Engineer: The target is a ribosome-associated protein from Actinomycetes.

Target sequence: MAGRIDAGDHRLSYSVGDPAPSLRPGRSGHDEPMRDVEIQDDSIRLGQFLKLADLAADGGDARELLGAGEVTVNGEPESRRGRQLVPGDVVTVGEDGVRVFAPGA

Starting antibody Fv, with each chain numbered sequentially: VH: QVQLQQSGPRLVRPSQTLSLTCAISGDSITNLDHYWSWIRQSPSRGLEWLGRTAPRSTAHNKYAVSVESRITVNPDTSRNQFTLQLNSVTPEDTALYYCAREYNTEKRRIGFDYWGQGTLVTVSS VL: QSALTQPASVSGSPGQSITISCTGTSSDIGLGNYVHWYQQHPDKAPKVLLYENSKRPSGVSSRFSGSKSGNTASLTISGLQAEDQADYHCQSDDRNGRTVFGGGTKLTVL

Analyst: All structures and binding effects here are computed predictions, and none is an experimental finding.

Engineer: With H: and L: marking the binder's heavy and light chains, and target residues unprefixed, the first step is H:E102Y in CDR-H3. How does it fare?

Analyst: It comes out far behind the start in the prediction. H:E102 forms a salt bridge with R80, and with tyrosine there the binder cannot be placed reliably. Trading a charge partner of R80 for a bulky neutral ring is the likely cause. The start remains the current lead.

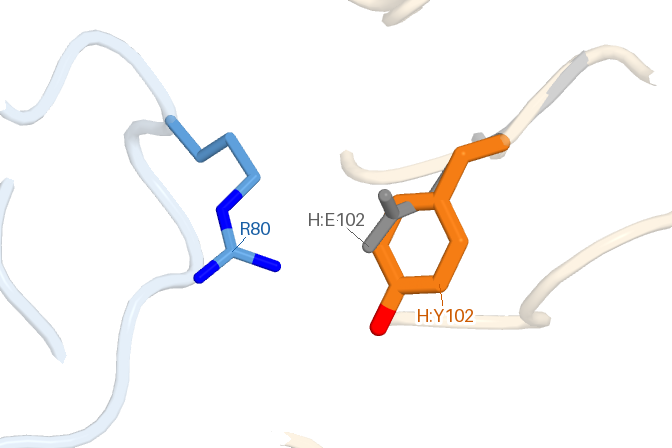
H:E102Y laid onto the earlier pose beside R80, with the old side chain gray, the new one orange and the target blue. The close-ups each come from a single predicted structure, whose polar contacts are dashed; a bond that most other predictions lack is treated as absent in the text.

Engineer: What about H:Y35H in CDR-H1?

Analyst: That comes out ahead and becomes the current lead. The tyrosine lies against S79 and R80 and hydrogen-bonds to the S79 backbone. Histidine stays against R80 and bonds to the serine itself, while H:N104 gains a backbone-to-backbone hydrogen bond with G82. The smaller polar ring may let this target loop settle better, although L:K55 now sits near the similarly charged R45.

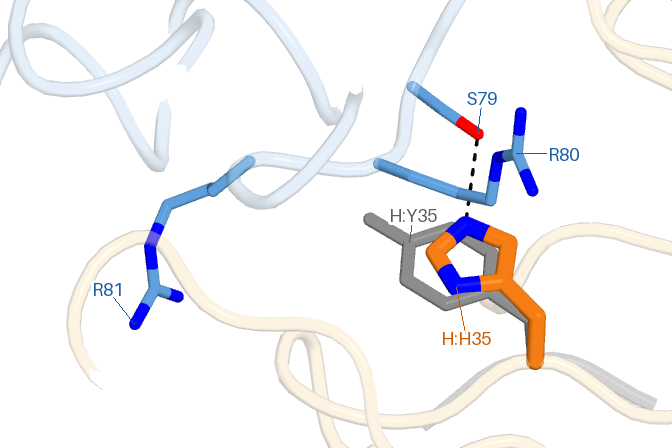
H:Y35H with S79, R80 and R81.

Engineer: How does H:R52G+H:K107E do, in CDR-H2 and CDR-H3?

Analyst: The prediction puts it about level, so it is not kept. Glycine removes a positive charge near R80 but also the packing against it, effects that may cancel. H:107 binds R45 through its backbone, and that bond survives the charge reversal. Elsewhere, a salt bridge from H:K62 to E78 appears as contacts with G69, R81 and G82 drop away.

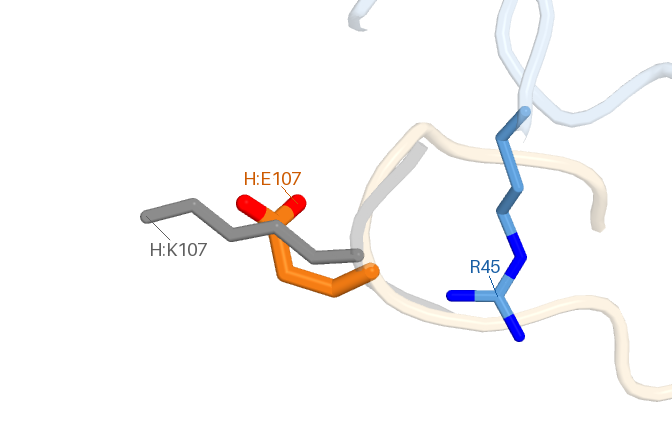
H:K107E with R45.

Engineer: And H:H35Y+H:R56H, in CDR-H1 and CDR-H2?

Analyst: This pair falls behind the current lead. Tyrosine returns to the S79 backbone, and H:N104 loses its backbone-to-backbone bond with G82. Histidine at H:56 still touches G67 but lacks the arginine's salt bridge to E64. Undoing the earlier gain could account for the result, so the cost of H:R56H is unclear.

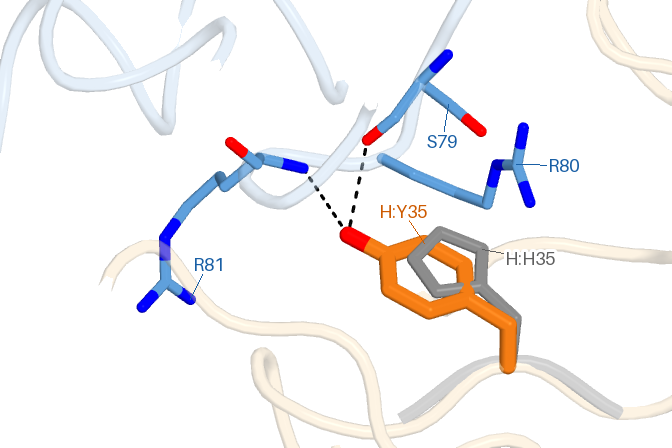
H:H35Y with S79, R80 and R81, the old binder laid onto the new pose.

Engineer: What happens with H:N104D+H:K107S, both in CDR-H3?

Analyst: They come out ahead in the prediction, and both carry forward. Aspartate is about the size of asparagine, keeps the packing on R80 and G82 and a hydrogen bond to the G82 backbone, and adds a salt bridge to R80. Serine preserves the backbone bond to R45. L:Y34 gains packing on R45, while H:E106 loses it on Q48. The new salt bridge is a plausible explanation, but neither replacement is tested alone.

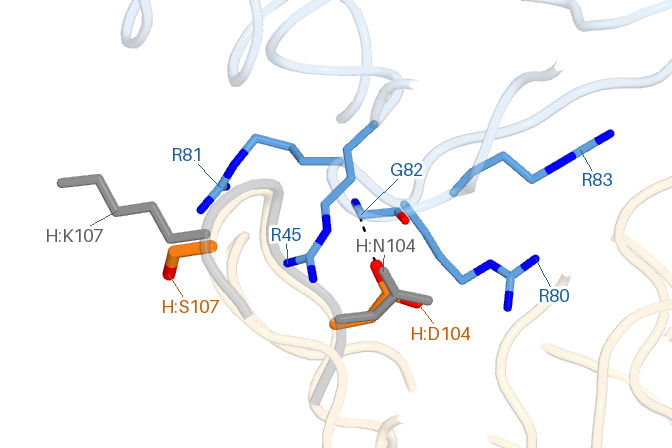
H:N104D+H:K107S with R45, R80, G82 and their neighbors.

Engineer: Where does H:R108K+L:G97K land, in CDR-H3 and CDR-L3?

Analyst: Far behind. H:R108 only grazes R45, whereas the backbone of L:G97 hydrogen-bonds to R80. The variant is modelled in a different pose, with L:K97 forming salt bridges to D58 and D61. A long positive side chain may fit poorly beside R80, though the pairing leaves that unproven.

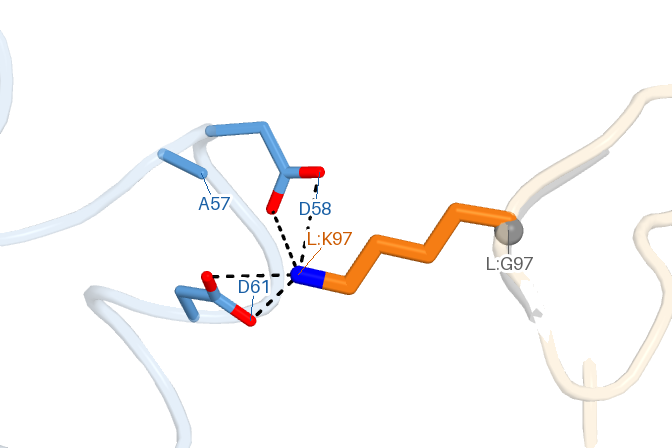
L:G97K with A57, D58 and D61, the old binder laid onto the new pose.

Engineer: What does H:D33G+L:K55R do, in CDR-H1 and CDR-L2?

Analyst: It comes out behind. Glycine gives up the salt bridge from H:D33 to R81, while neither side chain at L:55 touches the target consistently. H:E106 also loses a salt bridge to K51, and H:R109 its hydrogen bonds to G82 and Q84. The missing aspartate is the more likely culprit.

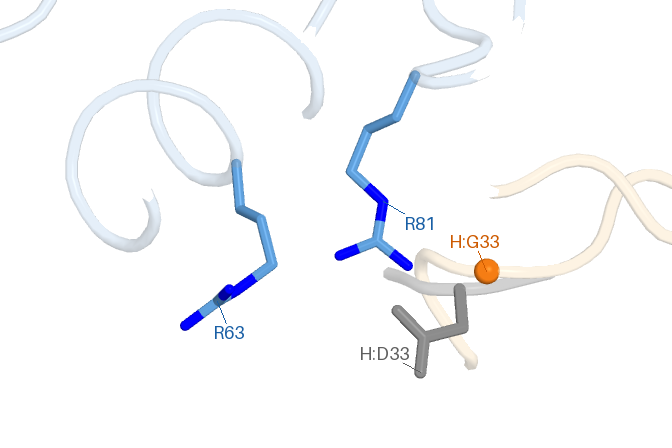
H:D33G with R63 and R81.

Engineer: How about H:E102R+L:R98T, in CDR-H3 and CDR-L3?

Analyst: The prediction places it far behind. The original residues form salt bridges, H:E102 with R80 and L:R98 with E76, and the variant has no dependable pose. Arginine at H:102 would face another positive charge. Together with H:E102Y, this suggests that the acid matters, while the share of L:R98T is unknown.

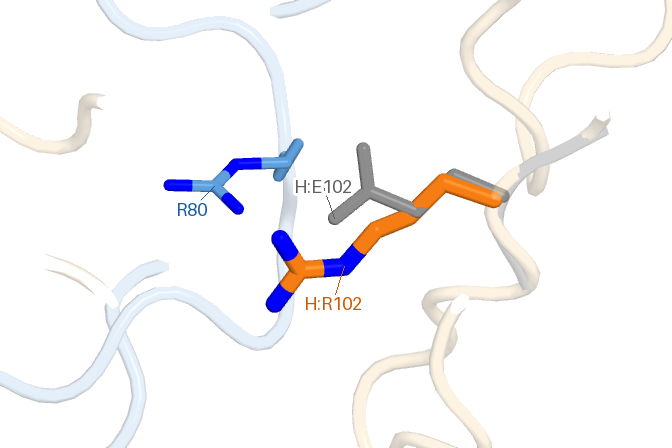
H:E102R laid onto the earlier pose beside R80.

Engineer: And H:H35E+H:R109H, in CDR-H1 and CDR-H3?

Analyst: That also ends up far behind. In the current lead, H:H35 bonds to S79 and rests against R80, and H:R109 bonds to Q84 and the G82 backbone. Both replacements disturb contacts with the same target loop, but the variant's placement is too uncertain to describe new contacts or divide the blame.

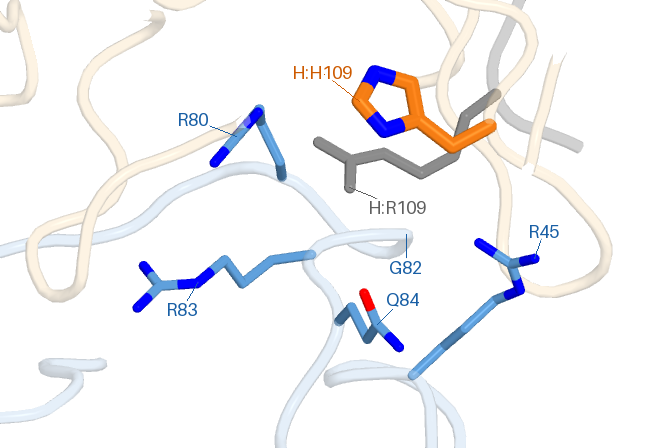
H:R109H with R45, R80, G82, R83 and Q84.

Engineer: What comes of L:N96R in CDR-L3?

Analyst: It comes out behind. Asparagine rests against E76, and arginine adds a salt bridge to it. However, H:D104 loses its bridge to R80, and H:R109 its hydrogen bonds to G82 and Q84. The new charge pair seems to be worth less than those CDR-H3 contacts.

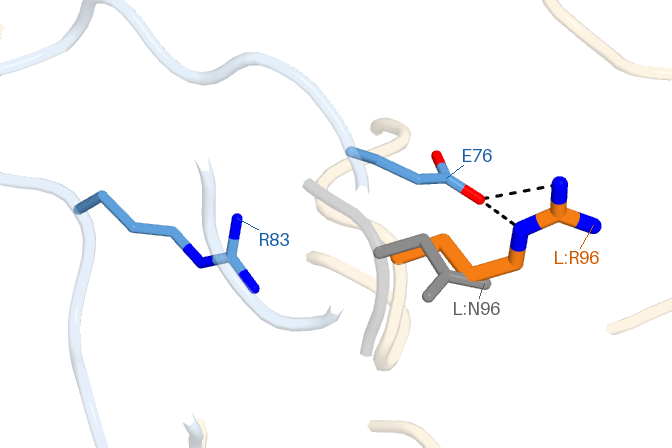
L:N96R with E76 and R83.

Engineer: How does H:H60T in CDR-H2 fare?

Analyst: This step moves ahead in the prediction and becomes the current lead. Histidine touches G69 and P77 and bonds to the G69 backbone. The shorter threonine keeps P77 and instead packs against and hydrogen-bonds to S79. H:L32 gains a backbone bond to R81, although H:R56 loses its packing on G67 and H:K62 its bond to P77. As at H:35, a compact polar partner appears to suit S79.

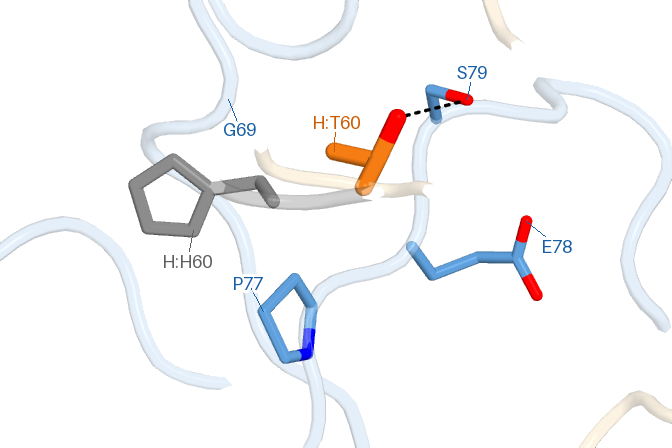
H:H60T with G69, P77, E78 and S79.

Engineer: What about H:R52Y+L:Y34W, in CDR-H2 and CDR-L1?

Analyst: It comes out about even and is not kept. Tyrosine at H:52 replaces a like charge near R80 with hydrogen bonds to E78 and R80. Tryptophan at L:34 keeps the packing on R45 and Q84 but loses the hydrogen bond to R45. Among other shifts, H:K62 gains a salt bridge to E78 and H:D104 loses its bridge to R80, so gains and losses may offset.

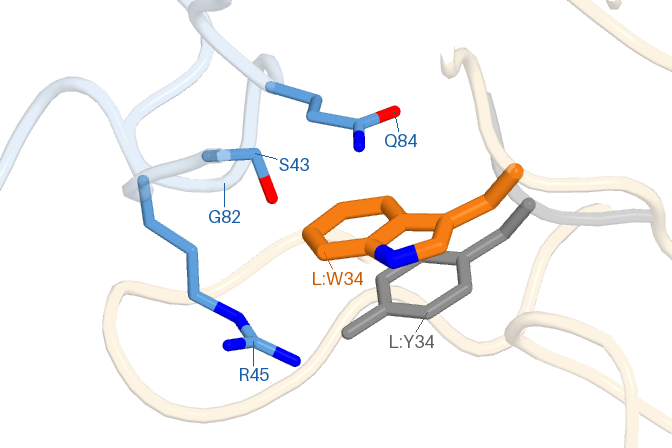
L:Y34W with S43, R45, G82 and Q84.

Engineer: And L:N96D in CDR-L3?

Analyst: Roughly level, so the current lead stays. Asparagine now only brushes E76 and R83, and aspartate only brushes R83. The added charge finds no salt bridge, which may be why it matters little.

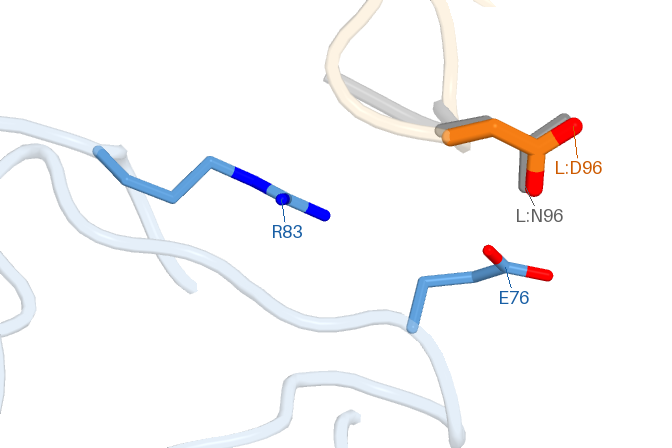
L:N96D with E76 and R83.

Engineer: Where does H:R108D+L:D93Y land, in CDR-H3 and CDR-L3?

Analyst: Far behind in the prediction. H:108 hardly reaches R45 with either side chain, but L:D93 has a salt bridge to R80 that tyrosine reduces to packing. H:D104 also loses its bond to G82, and H:R109 comes up against the positive R45. Removing an acid from R80 is the likeliest cause, though it is not isolated.

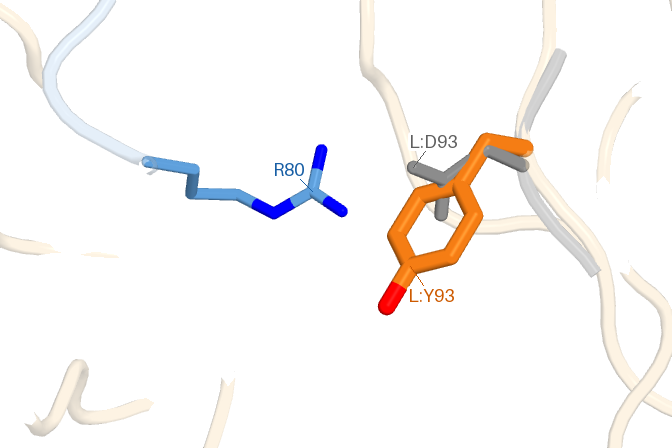
L:D93Y with R80.

Engineer: What happens with H:R109K+L:G97S, in those same loops?

Analyst: The pair comes out ahead and becomes the current lead. Lysine keeps the packing and hydrogen bond at G82, remains near R80 and loses the bond to Q84. Where glycine offers a backbone bond to R80, serine hydrogen-bonds to E78 and R80 and lies against R83. A small hydroxyl side chain may suit a spot where lysine seems not to, but either replacement could contribute.

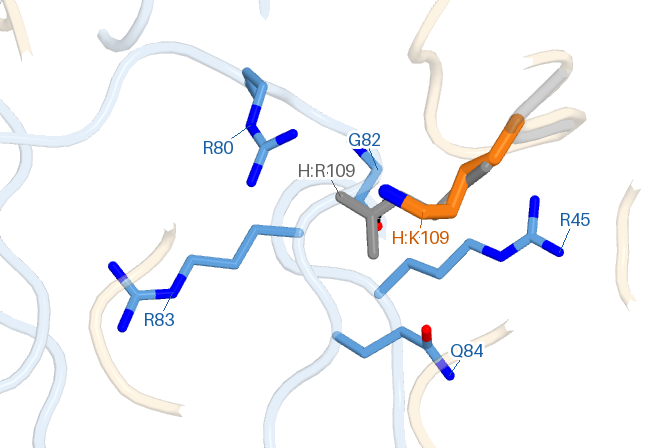
H:R109K with R45, R80, G82, R83 and Q84.

Engineer: How about H:S107R in CDR-H3?

Analyst: The prediction is essentially unchanged, and serine stays. The backbone bond to R45 persists, as it does with lysine and glutamate, so the side chain seems to matter little. H:D104 gains a backbone bond with G82 without evident benefit.

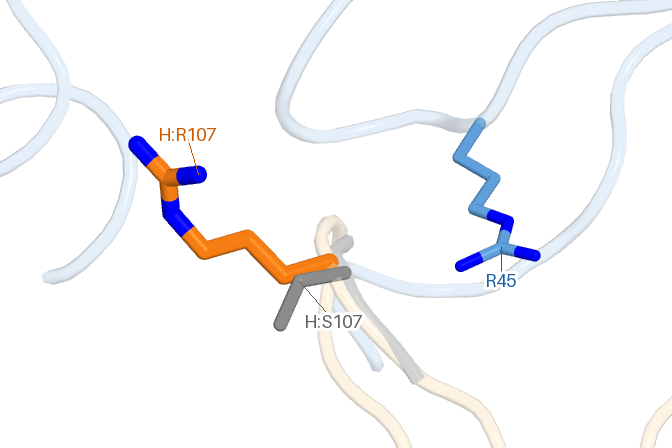
H:S107R with R45.

Engineer: What does L:R95K in CDR-L3 do?

Analyst: It comes out about level and is not carried forward. Lysine retains the backbone bond to R83 but loses the salt bridge to D89, which suggests that this bridge contributes little.

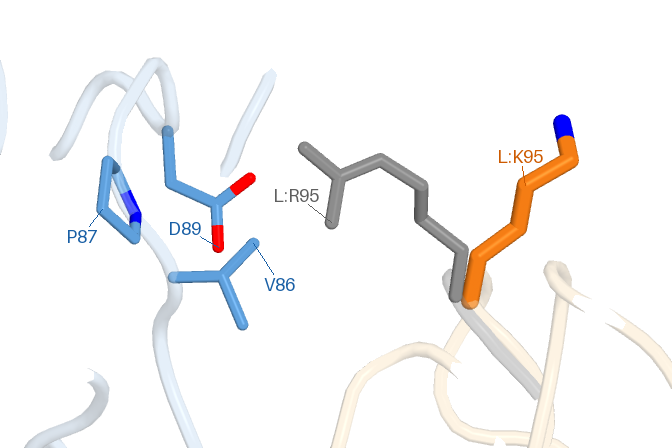
L:R95K with V86, P87 and D89.

Engineer: And H:H35E+L:S97G, in CDR-H1 and CDR-L3?

Analyst: It falls far behind. Glutamate still bonds to S79 and touches R80, but brings negative charge close to E78. Glycine trades the serine's contacts for a backbone bond to R80. The H:K109 bond to G82 and the L:R95 bridge to D89 also go. Both steps containing H:H35E fare badly, consistent with repulsion by E78, though neither tests it alone.

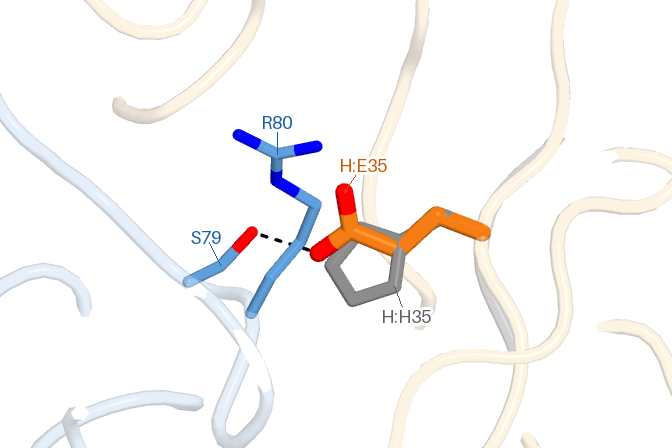
H:H35E with S79 and R80.

Engineer: Which design is best overall?

Analyst: The one carrying H:Y35H+H:H60T+H:N104D+H:K107S+H:R109K+L:G97S. It comes out far ahead of the start in the prediction, with a confidently modelled interface.

Final design: VH: QVQLQQSGPRLVRPSQTLSLTCAISGDSITNLDHHWSWIRQSPSRGLEWLGRTAPRSTATNKYAVSVESRITVNPDTSRNQFTLQLNSVTPEDTALYYCAREYDTESRKIGFDYWGQGTLVTVSS VL: QSALTQPASVSGSPGQSITISCTGTSSDIGLGNYVHWYQQHPDKAPKVLLYENSKRPSGVSSRFSGSKSGNTASLTISGLQAEDQADYHCQSDDRNSRTVFGGGTKLTVL

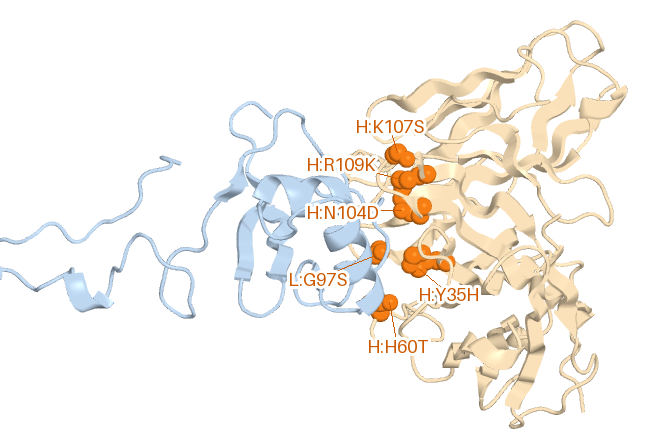
The whole final complex, with the target pale blue, the binder pale orange and side chains that differ from the start as orange spheres.

Engineer: What does this target want from a binder?

Analyst: The predictions favor a polar grip on the loop from E76 to Q84, centered on R80. Acids at H:102, H:104 and L:93 surround that arginine, with the most direct evidence for H:E102, while H:D33 and H:E106 pair with R81. Compact hydrogen-bonding residues suit the neighboring positions: histidine at H:35 and threonine at H:60 for S79, and probably serine at L:97 for E78 and R80. Lysine or arginine at H:109 holds G82, whereas H:107 works through its backbone and tolerates varied side chains.

They disfavor removing the acids that face R80 or R81 and, judging from paired replacements, glutamate at H:35 or lysine at L:97. They also disfavor arginine at L:96, where a new salt bridge at the edge comes with lost contacts around R80.